The target was the molybdopterin synthase sulfur carrier subunit from Alcaligenaceae.

Target sequence: MPRQETNVANPATITVLYFAQVAELTGQRHESCPFDAPITGSDWLAQLEARFPQLAPVTRLKLAVNQYHVPHDTLIQPGDEVAVFEPVTGG

Starting minibinder sequence: QSYKEMIQEEIERVEEYGAGAPMGKRSFRKFLKEMASRNRGTDLERLFRRFIRELDKIGDSPSSYSDRIILLARVNRELRELKAAA

Backbone model:
């Protein structure tokens, strides 16, 4: 049974995890962001690109929401955990 | 040092590891083994050893990279849940 986060102490936010090159380009490993209404992953990534233009184009990035890899048209909701990372391109 | 503070230190180590891609399976497994060893005798050891077993089910190809990143996000989330319960 999944343990419910005690979201009553969490005022309409999401938790963002930045991995790999995304962590380097943003200068952050995690962030708690205000988030009071659902938006698509695409719309959220556009907001992220506005904050961090060096991530462009954000359409290349992968999203995981609540530990599942999701397409960009997935709704992100208040209380979600969002991980963002780039695809492996080589090596 | 409180147990919450100990868990917070492990969260920071996991986040630092995640920032250092690329994340091969062998490197990730070694990282999890080190985390378990540092926390011998605690709930943290049990958590990290479970994640080793989960990692062992994931491939080591470029196509499995996203699965390994997502597993690392699960490690982070479960540590945060453990900290909240501590």
């Amino acid at each position: 049974m999944p343990r419910q986060e005690t979201n009553v102490a969490n005022p309409a936010t999401i938790t963002v995890l930045y991995f790999a090159q995304v962590a380097e380009l943003t200068g952050q490993r995690h962030e708690s962001c205000p988030f009071d209404a659902p938006i698509t992953g695409s719309d959220w990534l556009a907001q992220l690109e506005a904050r961090f233009p060096q991530l462009a184009p954000v359409t290349r990035l992968k999203l995981a929401v609540n530990q599942y890899h999701v397409p960009h048209d997935t709704l992100i909701q208040p209380g979600d955990e969002v991980a963002v990372f780039e695809p492996v391109t080589g090596g | 040092q409180s147990y919450k503070e100990m868990i917070q230190e492990e969260i920071e180590r996991v986040e630092e590891y995640g920032a250092g891609a690329p994340m091969g399976k062998r490197s990730f497994r070694k990282f999890l083994k080190e985390m378990a060893s540092r926390n011998r005798g605690t709930d943290l050891e049990r958590l990290f050893r479970r994640f080793i077993r989960e990692l062992d089910k994931i491939g080591d190809s470029p196509s499995s990279y996203s699965d390994r990143i997502i597993l690392l996000a699960r490690v982070n989330r479960e540590l945060r849940e453990l900290k909240a319960a501590a």

All structures and outcomes here came from computed predictions, with nothing measured.

The first variant, E15S+E81R, had a neutral predicted effect. In the binder's first helix, Glu15 had rested against target Arg29 and His30 and hydrogen-bonded to the histidine. The shorter serine kept only the Arg29 contact, but binder Glu12 picked up a hydrogen bond to His30, which may have compensated. Binder position 81 made no lasting contact before or after. The starting sequence remained the working design.

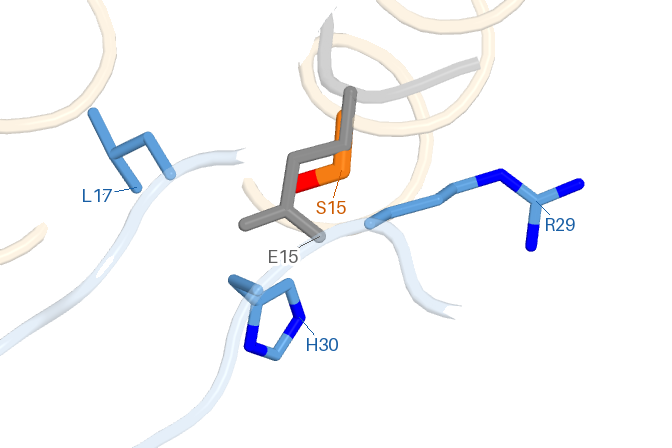
E15S is shown with the old side chain in gray, the new one in orange, and target Leu17, Arg29 and His30 in blue. Each close-up shows one of several predicted models, with close polar atoms joined by dashes; some don't hold up in repeat predictions, and the text doesn't count them.

For E15N+I70Q, the predicted effect was negative. The variant could not be placed reliably on the target, so only the old contacts offered clues. Ile70, in the binder's fourth helix, had nestled against target Ala64, Gln67 and His69, where polar glutamine may have been a poor substitute. Asparagine also shortened binder position 15 and removed its charge, so either substitution could have been responsible.

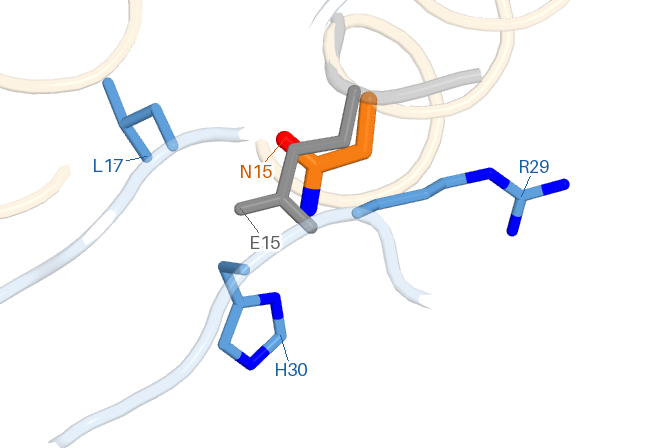
E15N is overlaid on the earlier pose, beside target Leu17, Arg29 and His30.

A73G+A85K had a negative predicted effect and left the binding geometry uncertain. Binder Ala73 had touched the ring of target Phe19, whereas binder Ala85 had no regular partner. Glycine removed the contacting methyl group and, being flexible, may also have loosened the fourth helix, though the lysine's share was unknown.

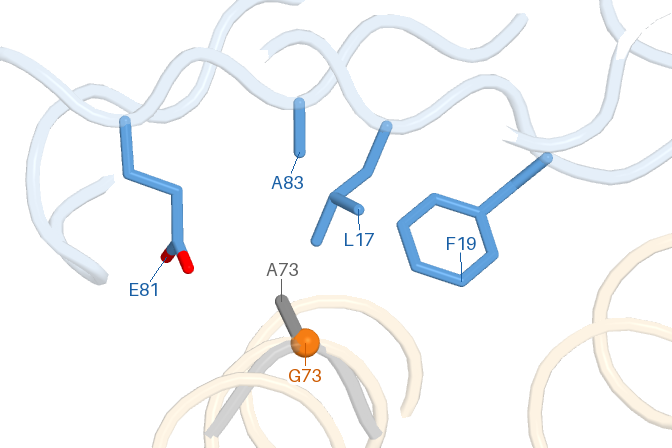
A73G is superimposed on the earlier pose, with target Leu17, Phe19, Glu81 and Ala83.

With R80Y+A85E, the predicted effect was negative, and no dependable complex emerged. Binder Arg80 had formed a salt bridge with target Glu81, which uncharged tyrosine could not reproduce. Together the substitutions made this end of the fourth helix more negative, plausibly a disadvantage near an acidic target residue.

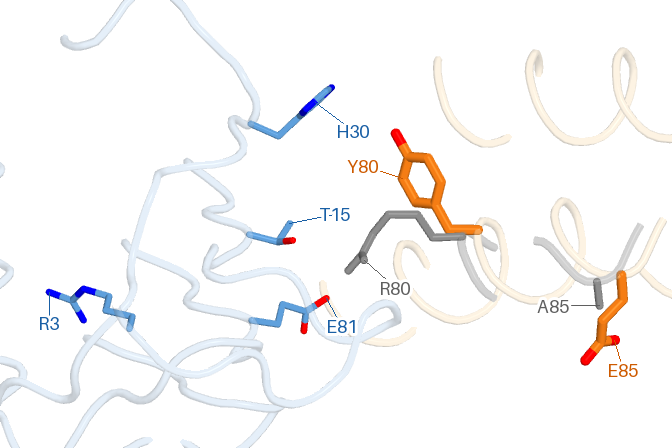
R80Y+A85E is shown with target Arg3, Thr15, His30 and Glu81.

S66D+A73V was neutral in its predicted effect. Binder Ser66 had lain against target Phe85, while the aspartate instead met target Lys62 in a salt bridge. Valine at binder position 73 kept the contact with target Phe19. The new charge pair may simply have offset the lost contact, and neither substitution was retained from this variant.

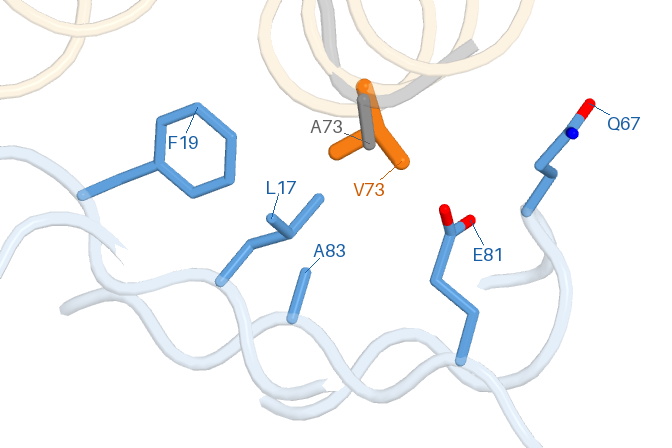
A73V appears among target Leu17, Phe19, Gln67, Glu81 and Ala83.

E16D+A73V produced essentially no predicted change. Binder Glu16 had leaned on target Arg29, and aspartate added a salt bridge to that contact. Binder Val73 reached target Leu17 as well as Phe19, but binder Ile70 lost touch with target Ala64. Gains and losses perhaps cancelled, and the working design stayed as it was.

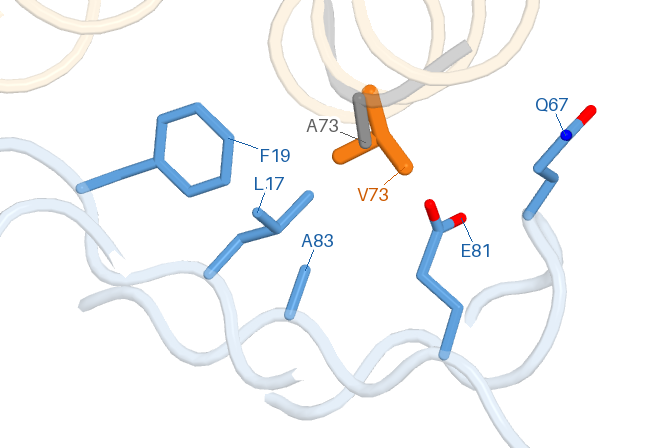
A73V is drawn in this variant with target Leu17, Phe19 and their neighbors.

The predicted effect of A19Y+A84L was negative. Binder Ala19 had only grazed target Ala20, Ala23 and Arg29, and binder Ala84 had made no steady contact. A tyrosine ring may have been too bulky at that point in the first helix, but with no trustworthy placement of the variant, crowding remained a guess.

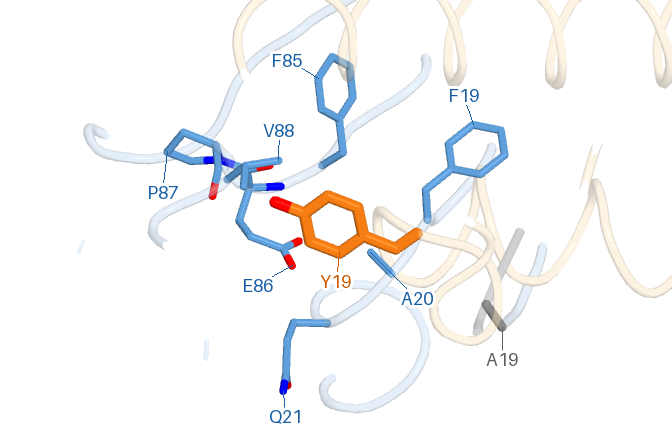
A19Y is laid onto the earlier pose near target Phe19, Ala20, Phe85 and Val88.

I70V+A84L gave a negative predicted effect, with no well-defined fit to the target. Valine preserved the branched, hydrophobic character of binder Ile70 but was one carbon smaller, and may have filled the space by target Ala64, Gln67 and His69 less well. However, this variant shared A84L with the previous one, so the leucine could have contributed to both setbacks.

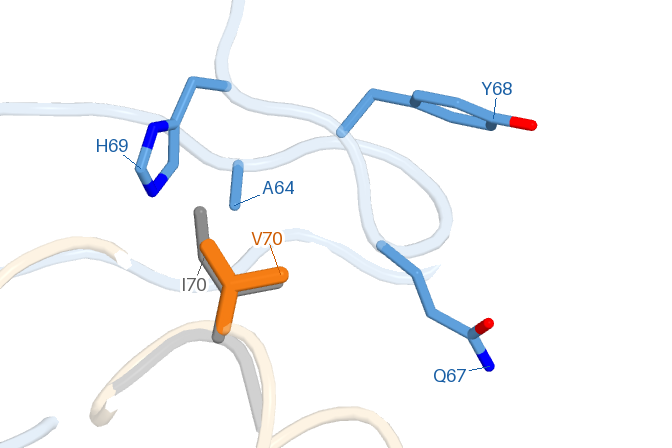
I70V is shown against target Ala64, Gln67, Tyr68 and His69.

R74E+R77H also came out negative in the prediction. Both binder arginines had lain against target Gln67, and the positions of their replacements could not be established. The substitutions shortened both side chains and reversed one charge, which may have cost packing and made the helix less compatible with nearby target Glu81.

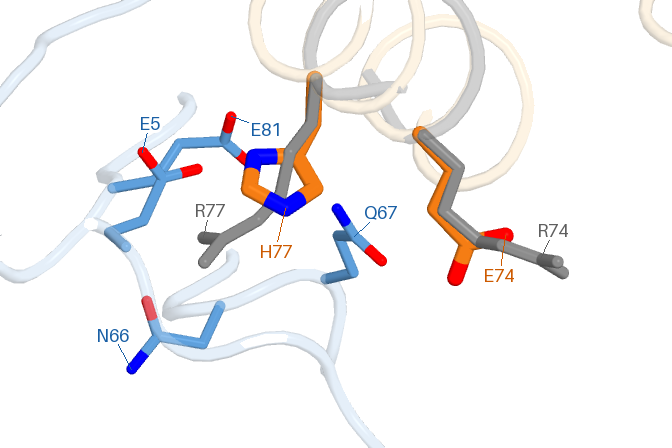
R74E+R77H is overlaid on the earlier pose with target Glu5, Asn66, Gln67 and Glu81.

For E15R+R77P, the predicted effect was negative, and the binder found no convincing position. Arginine put a positive charge where binder Glu15 had met target Arg29 and His30, inviting repulsion. Proline replaced the binder arginine beside target Gln67 and, lacking a backbone amide hydrogen, may have distorted the fourth helix.

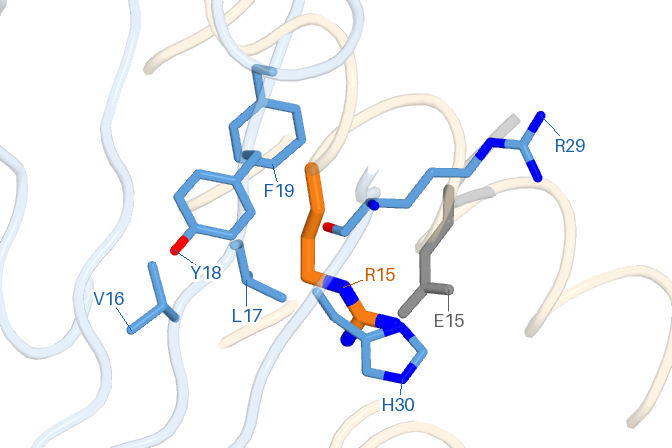
E15R is set on the earlier pose beside target Leu17, Phe19, Arg29 and His30.

E16R+A73Y had a negative predicted effect. The arrangement of the complex became uncertain, but the old contacts suggested two difficulties. Binder position 16 had adjoined target Arg29 and now carried the same charge, while a large tyrosine had to fit where little binder Ala73 had met target Phe19.

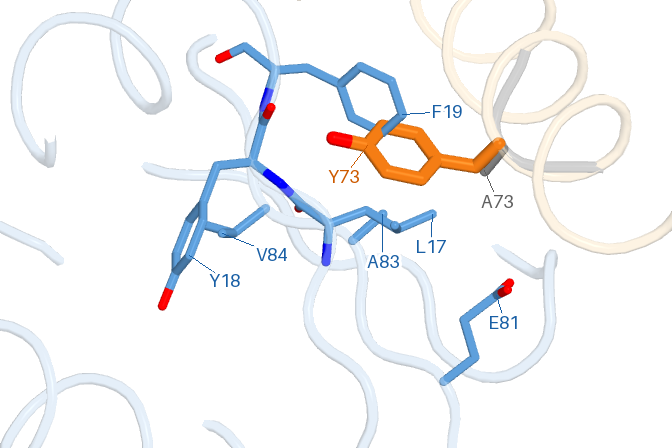
A73Y is superimposed on the earlier pose among target Leu17, Phe19, Glu81 and Ala83.

The prediction for G18F+R77L was negative, without a reliable binding mode. Binder Gly18 had made a backbone-to-backbone hydrogen bond with target Ala20, a close approach that a phenyl ring might have hindered. Leucine at binder position 77 also offered a purely nonpolar side chain where arginine had met polar target Gln67.

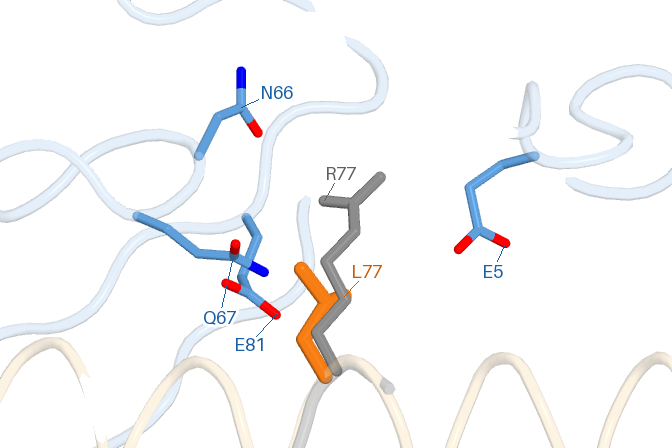
R77L is laid onto the earlier pose near target Glu5, Asn66, Gln67 and Glu81.

E16D+N76R had a positive predicted effect. At binder position 16, simple packing against target Arg29 gave way to a salt bridge. Binder Arg76 lay against target Leu17 as the asparagine had, perhaps suiting it better with its longer hydrocarbon stem. The same salt bridge had appeared in E16D+A73V without a net gain, so it was not a sufficient explanation. Both substitutions entered the working design.

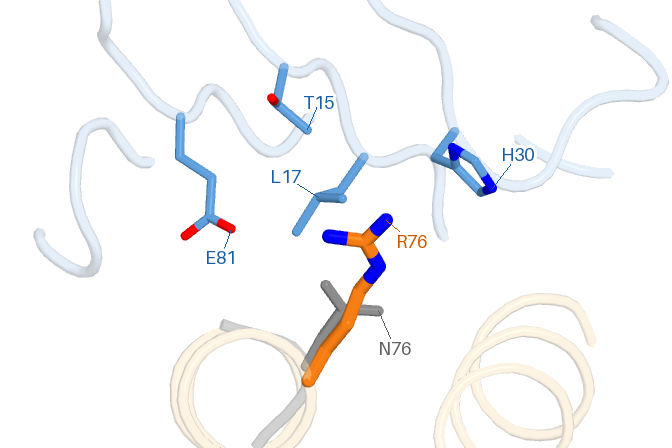
N76R is shown with target Thr15, Leu17, His30 and Glu81.

Against this updated design, the predicted effect of E15I+I70L was strongly negative, and no clear docking arrangement survived. Isoleucine could not supply binder Glu15's side-chain hydrogen bond to target His30. Leucine kept the size of binder Ile70 but moved its branch point, possibly spoiling the fit against target Ala64, Gln67 and His69.

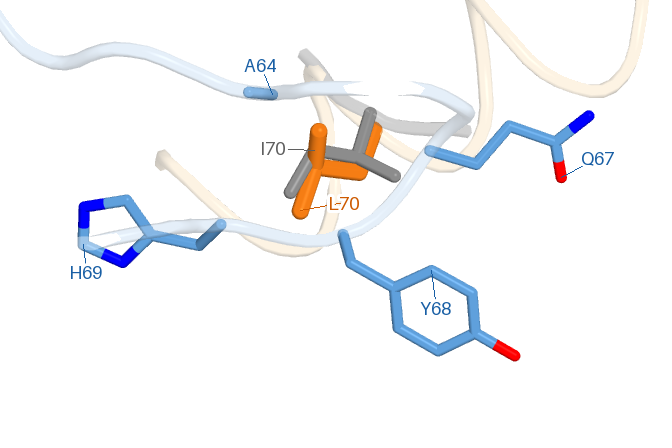
I70L appears beside target Ala64, Gln67, Tyr68 and His69.

With A73V+K83L, the predicted effect was strongly positive. Binder Ala73 had touched only target Phe19, whereas valine spanned Leu17 and Phe19, plausibly covering that hydrophobic patch more fully. Binder position 83 had no persistent contact as lysine or leucine. Since both earlier variants containing A73V had been neutral, the gain may have depended on neighboring binder Arg76, on an indirect effect of binder Leu83, or on both. The pair was carried into the working design.

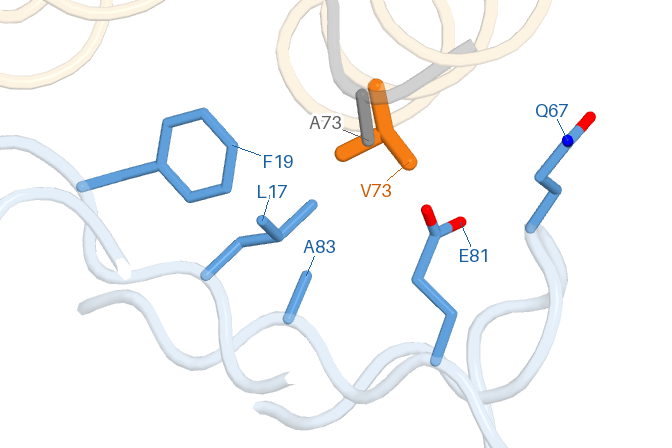
A73V is drawn with target Leu17, Phe19, Gln67, Glu81 and Ala83.

I70A+R74A brought a large negative predicted effect. Binder Ile70 had covered target Ala64, Gln67 and His69, with binder Arg74 also resting on Gln67. Cutting both back to methyl groups probably removed much of the packing on this side of the helix, and the variant could no longer be positioned with confidence.

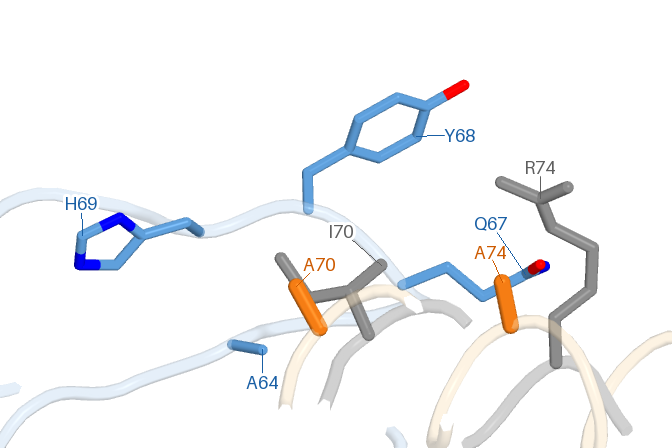
I70A+R74A is shown facing target Ala64, Gln67, Tyr68 and His69.

For A19I+A21F, the predicted effect was sharply negative, even though new contacts formed. Binder Ala19 by then rested on target Arg29, and isoleucine reached Ala23 as well. In the binder's adjoining loop, Phe21 settled against target Ala20, which alanine had only brushed, and binder Glu12 gained a salt bridge to target Arg29. Meanwhile, binder Ile70 lost target Gln67, and binder Val73 lost target Leu17. Added bulk at one edge may have shifted the fourth helix away from more valuable contacts.

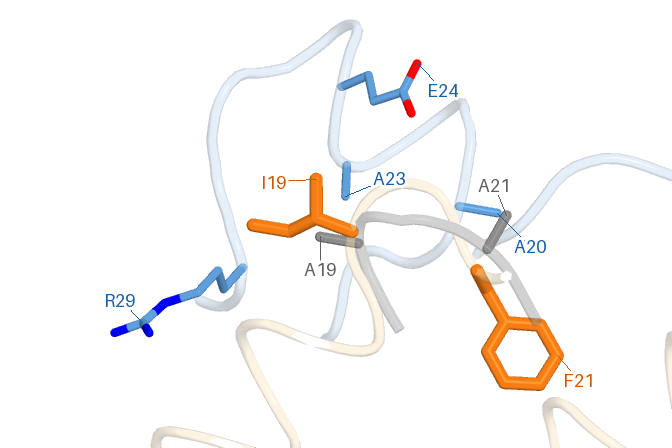
A19I+A21F appears with target Ala20, Ala23, Glu24 and Arg29.

E12Q+G18M was strongly negative in its predicted effect. Binder Met18 retained glycine's backbone hydrogen bond to target Ala20 and added a contact with target Phe19, while binder position 12 had no steady partner in either form. These contacts did not explain the decline.

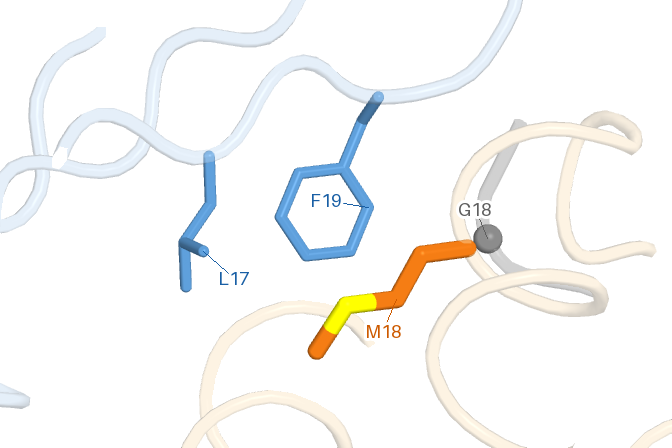
G18M is shown next to target Leu17 and Phe19.

G24T+Q-for-Met at position 35, written G24T+M35Q, had a positive predicted effect and joined the working design. Neither binder position, 24 in a loop or 35 in the second helix, made lasting target contact before or after. Elsewhere, binder Pro22 gained contact with target Ala20 and binder Ser66 with target His69, while binder Arg76 lost a salt bridge it had acquired with target Glu81. Replacing glycine may have steadied the loop, but the contacts did not establish the cause or separate the two substitutions.

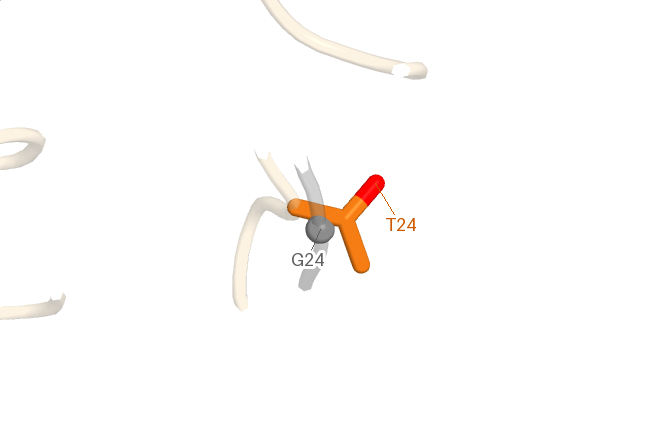
G24T is shown with no target residue close enough to be drawn.

That variant was the best overall, carrying E16D+G24T+M35Q+A73V+N76R+K83L, with a strongly positive predicted effect relative to the start and a confidently modelled interface.

Final sequence: QSYKEMIQEEIERVEDYGAGAPMTKRSFRKFLKEQASRNRGTDLERLFRRFIRELDKIGDSPSSYSDRIILLVRVRRELRELLAAA

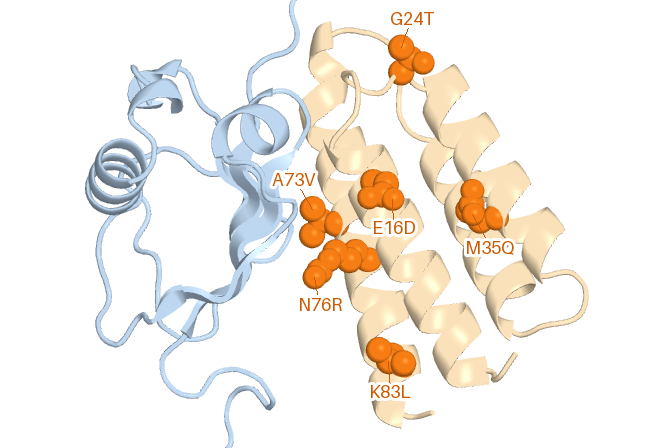
The whole final complex is shown with the target in pale blue, the binder in pale orange, and side chains that differ from the start as orange spheres.

The predictions favored a binder whose fourth helix laid nonpolar side chains across the target's hydrophobic surface. Binder Ile69, Leu72 and Val73 gathered around target Phe19, with Val73 also reaching Leu17, and binder Tyr65 covered target Phe85 and Val88. Small binder Ser66 fitted by target His69 and Phe85, while binder Ile70 met target Ala64, Gln67, Tyr68 and His69. Farther along, long, positive side chains were favored: binder Arg74 against target Gln67, Arg76 against target Leu17, and Arg77 in a salt bridge with target Glu81.

On the first helix, the predictions favored acidic and small residues. Binder Glu15 hydrogen-bonded to target His30, although serine was tolerated in one variant, and binder Asp16 paired with target Arg29. Binder Gly18 bonded through its backbone to target Ala20, with binder Ala19 and the loop's Pro22 packing nearby.

The changes to avoid, inferred from substitutions that always came in pairs, were replacing binder Ile70 even conservatively, adding bulk at binder positions 18, 19 and 21, and putting positive charge opposite target Arg29. The predictions likewise went against glycine or tyrosine at binder position 73, and against removing the fourth helix's interface arginines.